The target is ribonuclease VapC from Williamsia.

Target sequence: MIYLDTSAAVKLIRREPESRSLTEWINASDKGLVSSALLEIELVRAARRLGESTFVGSAFALLDRVACHEIDNDVRRAAAAFTDPLLRSLDAIHLATARDAFDGVVTDFCCYERRLADAARDVGLSVAAPRDNLRR

Starting binder: MTLEEIFKEMMYKVVKGEKSMKENADELFELFEEFGKGYPELQEKYEEFKKAMESGNYKEAQDVIFRAHRIAKRIDRQ

The predicted pose of the binder on its target:
């Protein structure tokens, strides 16, 4: 399964340089899309910041395609247990969900935000950020 | 097939969304009942899954499958 964070999900609701590569990669994989229940908050709020109401509608349409895992006791404990004091709480929830709740099921942690991508690699997740093979 | 592999296969069907869950409902019920039999924690999740599917609460049904898959992994690793 492909785990989507907010940075990846935004590229699926608004056209950005990586959006075509991301969409093609998702479609070619035929994998299910998963995330945290946190995405249900973050994506809609990010869509409101994009300025046009159509992005909010697109955010809800995407969320219908993404199976979001609840922030239950196990996720909260795993998120709190990360020792890096610079790891943001919301990022810790994404990492705990992808690594611990979806342990053995997530094949790709899809993220375009450098800080979270580095943290995901540090905890053993395989990070994907489809784009051109040219300079980033 | 292991218990984990059975519940992982069920997860793939439920993460595809409500349409896939409806189309595969009979198979999901059969697999869950057959392979959850003899495991009280999985039998409890089966009753929750049936209730969620029957009430049309497909988001809850997804969550039940996620939790059941984690239970199946724990059982297999003991």

None of these binders has been made or tested, so all structures and binding effects are computed predictions.

If you tried Arg70Leu in the binder's fourth helix, what outcome for binding would you anticipate?

Prediction: A large decline. Arg70 forms salt bridges with the target's Asp72 and Asp74 and rests against Asp74 and Ala101. Leucine offers these acidic residues no polar partner, which may be why no reliable binding pose emerges.

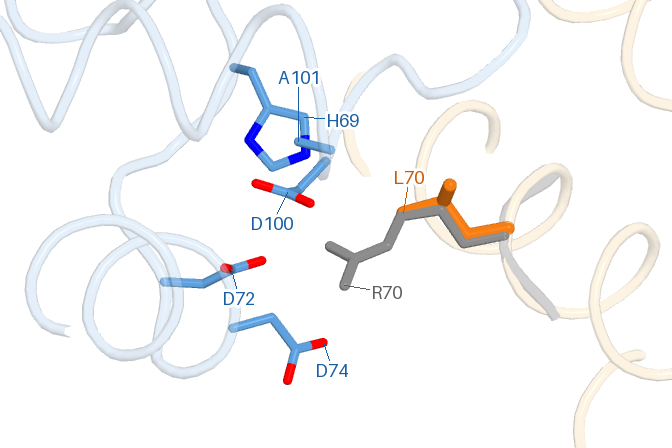
Arg70Leu near the target's Asp72, Asp74 and Ala101, with the old side chain gray, the new one orange and target residues blue. Here and below, any dashes link polar atoms that lie close in one sampled model; the text goes by what most predictions agree on, which may be fewer bonds.

What is the expected binding outcome of Arg70His?

Prediction: Probably unchanged binding. The salt bridges go, but histidine hydrogen-bonds to the target's Asp74 and packs against it, while binder Gln62 gains contact with target Ala67. A suitable hydrogen bond can apparently stand in for the charge. The starting design remains the incumbent.

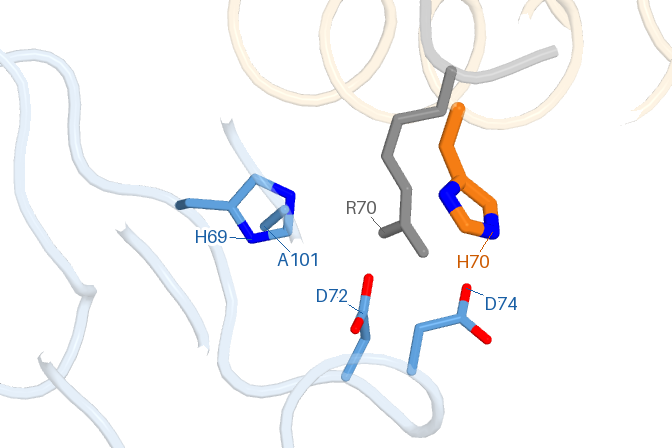
Arg70His beside the target's Asp72 and Asp74.

Does Val15Pro, in the binder's first helix, bring about stronger binding than the incumbent's?

Prediction: No, binding weakens sharply. Val15 nestles against the target's hydrophobic Met1, Val34 and Ala67. Proline probably distorts the helix and spoils that fit, and the complex becomes uncertain.

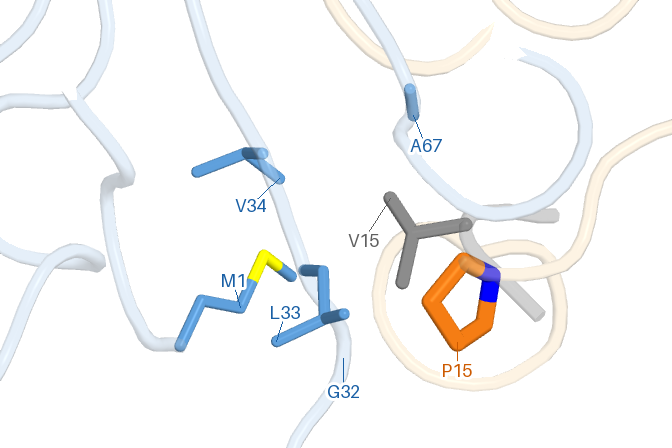
Val15Pro with the target's Met1, Val34 and Ala67.

What would you anticipate from Phe66Leu and Arg70Val together in the fourth helix?

Prediction: A steep decline, with no dependable pose. The design gives up both Arg70's salt bridges and the Phe66 ring, which lies against the target's Ala67, His69 and Phe102. Either loss could be responsible.

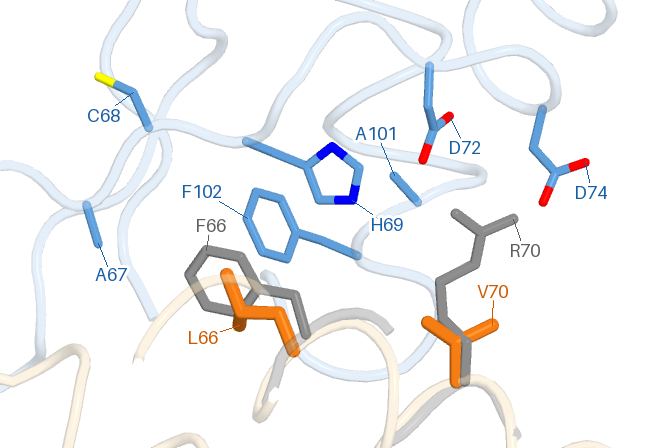
Phe66Leu and Arg70Val near the target's His69, Asp72, Asp74 and Phe102.

What is the expected outcome of Phe66Ala alone?

Prediction: Probably much diminished binding. No convincing complex forms. A methyl group is likely too small to fill the space the ring occupies among the target's Ala67, His69 and Phe102.

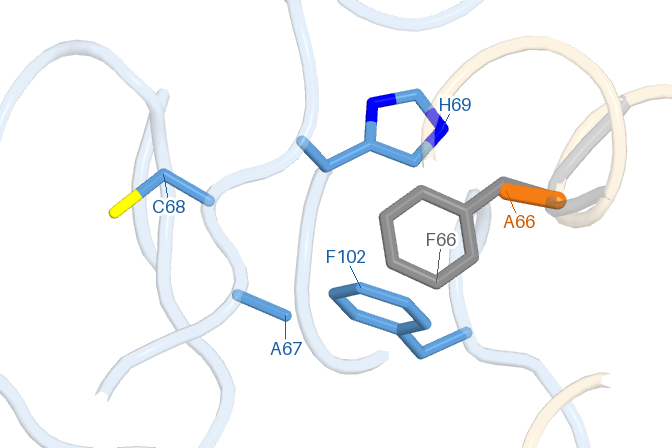
Phe66Ala facing the target's Ala67, His69 and Phe102.

Does Phe66Tyr give stronger binding than the incumbent's?

Prediction: No, binding is far weaker, and the pose is unsettled. Tyrosine adds only a hydroxyl, so an aromatic ring is not enough. The site by the target's Phe102 may lack room or a partner for that polar tip.

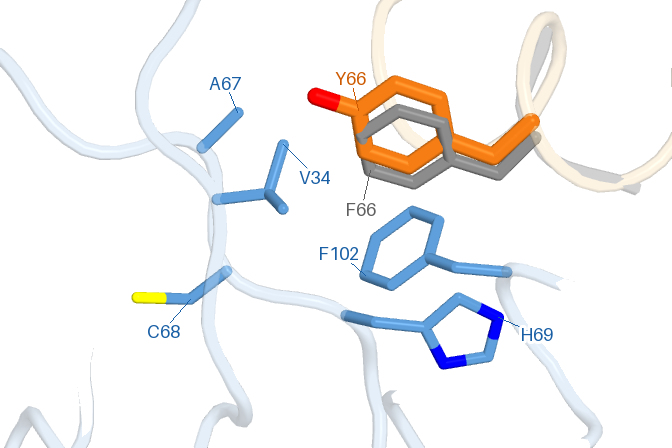
Phe66Tyr among the target's Val34, Ala67, His69 and Phe102.

If you tried His69Tyr in the binder's fourth helix, what would you anticipate?

Prediction: An improvement. The histidine only grazes the target's Asp103 and Val105. Tyrosine hydrogen-bonds to the Asp103 backbone and packs against Val105, suggesting that its longer reach suits this loop. Binder Gln62 and Asp63 also settle against target Ala67 and Glu70, respectively. This design becomes the incumbent.

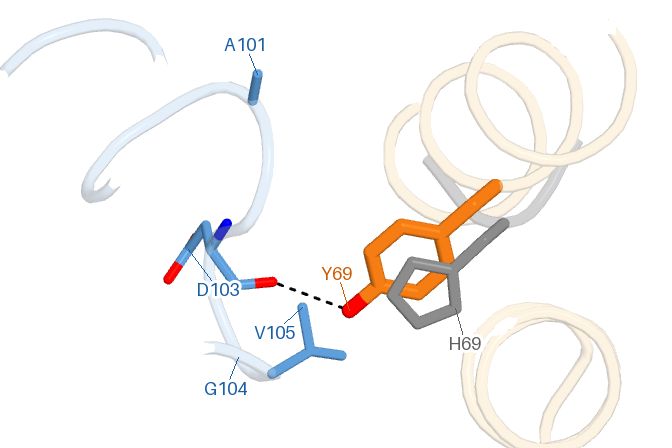
Binder His69Tyr beside the target's Asp103, Gly104 and Val105.

What is the expected binding outcome of Val15Glu with Phe66Ile?

Prediction: Probably much diminished binding, without a trustworthy pose. Glutamate brings a charge to the target's hydrophobic Met1 and Val34, while isoleucine replaces the ring beside Phe102. Both look unfavorable, but their effects cannot be separated.

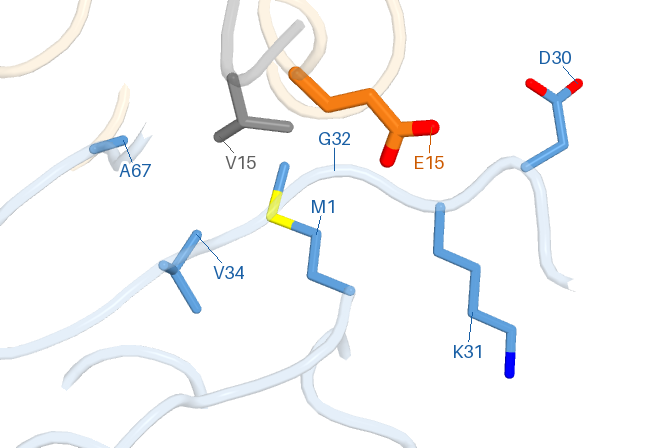
Val15Glu near the target's Met1, Val34 and Ala67.

Do Lys8Asn and Arg70Gln together bring about stronger binding than the incumbent's?

Prediction: No, binding falls sharply and the pose is uncertain. Lys8, in the first helix, hydrogen-bonds to the target's Gly104 backbone and touches Val105; asparagine may be too short for this. Glutamine is polar, but may not replace Arg70's salt bridges as well as histidine does. Neither mutation can be singled out.

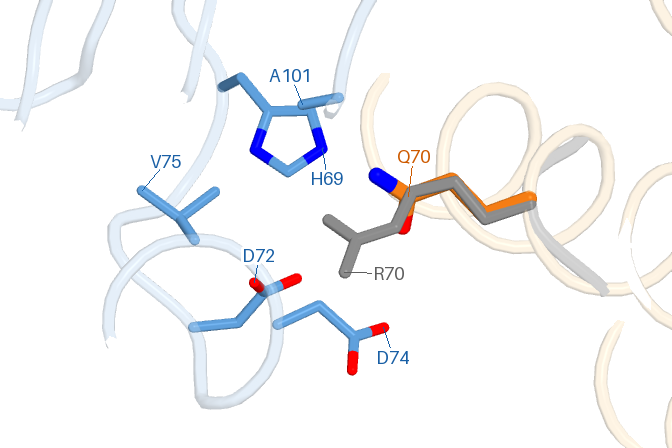
Arg70Gln near the target's His69, Asp72 and Asp74.

What would you anticipate from Asp63Asn in the fourth helix?

Prediction: An improvement. The aspartate lies against the target's Glu70, another negative charge. Neutral asparagine plausibly relieves that repulsion, and it hydrogen-bonds to the backbone of target Cys68 and Glu70 while packing against His69 and Glu70. Binder Lys59 trades its backbone hydrogen bonds for a salt bridge with target Glu40, Arg70 gains a bond to the target's Ala101 backbone, and Lys8 loses its bond to Gly104. The incumbent now carries Tyr69 and Asn63.

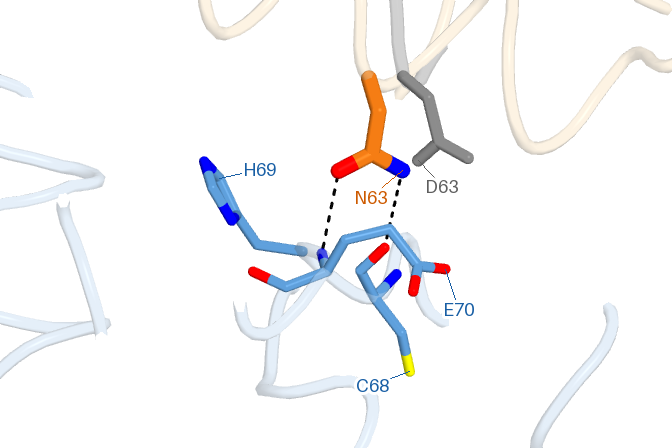
Asp63Asn alongside the target's Cys68, His69 and Glu70.

What is the expected outcome of Glu30Arg in the binder's second helix, with Glu60Ala in its fourth?

Prediction: Probably improved binding. Neither position touches the target steadily before or after, and the only new encounter puts binder Glu18 near the like-charged target Asp30, so contacts do not explain the gain. A less negative binder may suit this acidic surface. Both mutations join the incumbent.

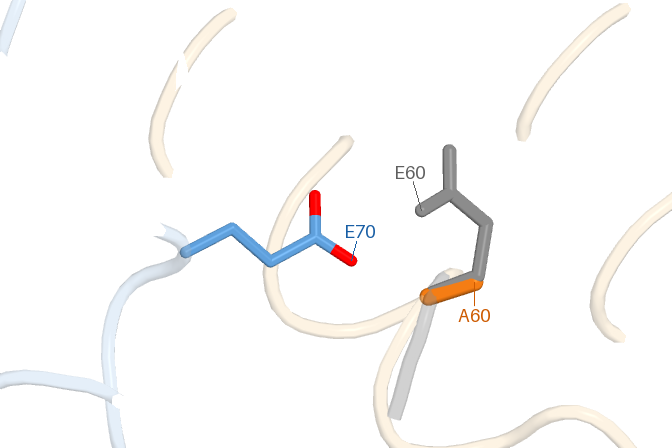
Glu60Ala with the target's Glu70.

Do Lys59Arg and Asn63Leu, both in the fourth helix, give stronger binding than the incumbent's?

Prediction: No, binding weakens greatly, and no credible pose remains. Arginine could in principle keep Lys59's salt bridge with target Glu40, whereas leucine's side chain cannot make Asn63's hydrogen bonds to the target backbone. Leucine is the likelier cause, though it is not tried alone.

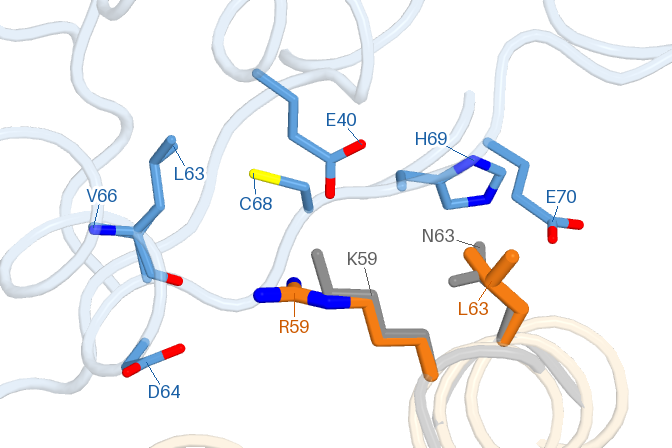
Lys59Arg and Asn63Leu near the target's Glu40, Cys68 and Glu70.

If you tried Glu9Ile in the first helix, what would you anticipate?

Prediction: Essentially no change. Neither side chain has a lasting contact with the target. Binder Met11 slips away from target Phe102 at no evident cost, and the incumbent keeps Glu9.

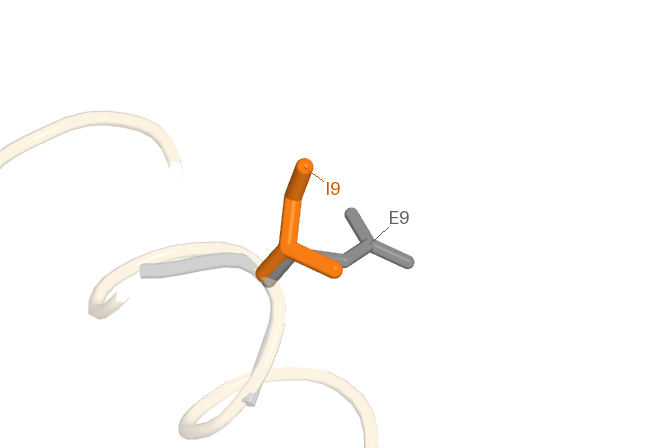
Glu9Ile, with no target residue close enough to draw.

What is the expected binding outcome of Glu23Lys in the second helix, with Ile75Leu in the fourth?

Prediction: Probably improved binding. Neither position engages the target, before or after. Binder Gln62 regains contact with target Ala67 and Glu18 moves clear of Asp30, while Val15 loses touch with target Gly32 and Lys59 with Glu40. These shifts give no clear explanation; overall charge or the binder's own packing may contribute. Both mutations are carried forward.

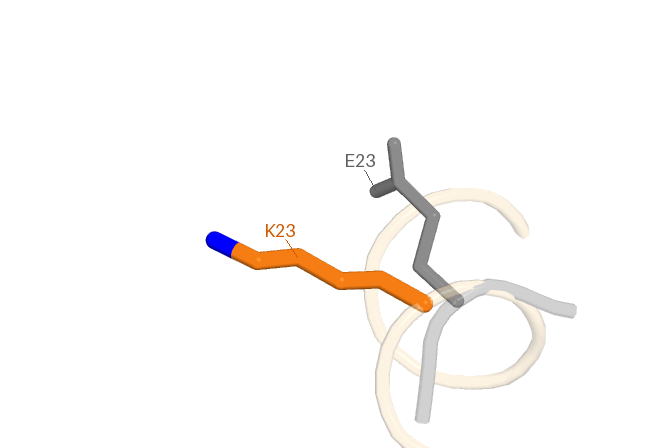
Glu23Lys, with no target residue within drawing range.

Does Phe66Val bring about stronger binding than the incumbent's?

Prediction: No, binding is far weaker, with no stable placement on the target. Phe66 now packs against the target's His69 and Phe102, and short, branched valine probably cannot cover them as the flat ring does.

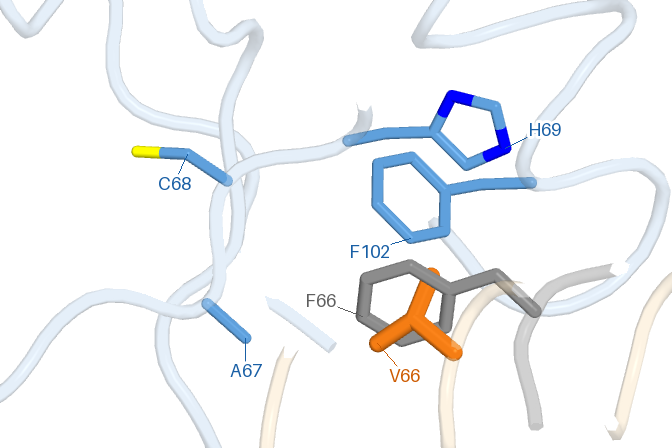
Phe66Val opposite the target's His69 and Phe102.

What outcome would you anticipate from Phe66Arg?

Prediction: A large decline, and the pose is again doubtful. Arginine has length, but puts a flexible, charged group where the ring meets the target's His69 and Phe102. The nearby acidic residues apparently do not compensate.

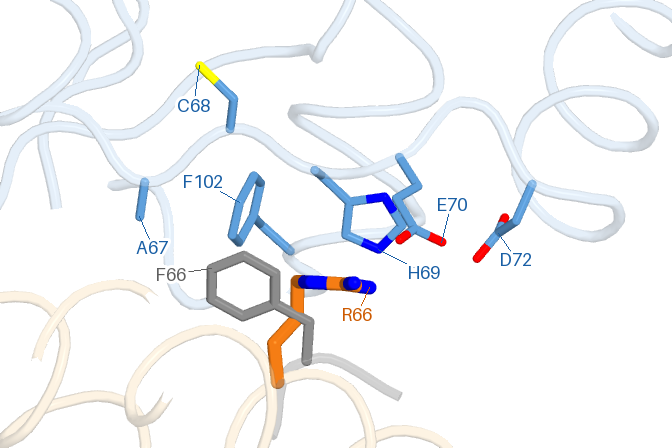
Phe66Arg near the target's His69, Glu70, Asp72 and Phe102.

The best design combines Glu23Lys, Glu30Arg, Glu60Ala, Asp63Asn, His69Tyr and Ile75Leu. It is predicted to bind far better than the starting binder, with a confidently modelled interface.

Final binder: MTLEEIFKEMMYKVVKGEKSMKKNADELFRLFEEFGKGYPELQEKYEEFKKAMESGNYKAAQNVIFRAYRIAKRLDRQ

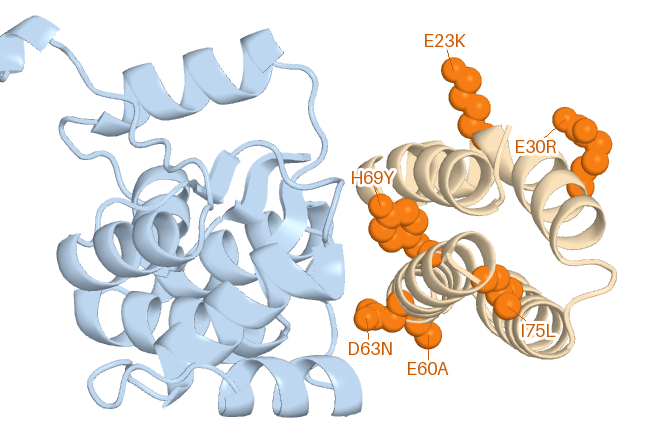
The final complex, with the target pale blue, the binder pale orange and the side chains that differ from the start as orange spheres.

What does this target want from a binder?

The predictions favor a hydrophobic center edged by polar contacts. Binder Phe66 packs against the target's His69 and Phe102, and every replacement tried alone, whether smaller, charged or hydroxyl-bearing, is strongly disfavored. In the first helix, Met11, Tyr12 and Val15 cover the patch around target Met1, and proline at position 15 is best avoided.

Around that center, the models prefer Asn63 to an acid beside target Glu70, and Tyr69 to histidine for reaching the target's Asp103 backbone and Val105. Binder position 70 suits arginine or histidine facing target Asp74, rather than leucine. Binder Lys16 and Lys73 pair with target Asp30 and Asp103, and Lys8 and Lys59 bond to the target backbone, though none is varied alone. Removing glutamates outside the interface may also help, but those predicted gains come only from paired mutations, and Glu9Ile alone makes essentially no difference.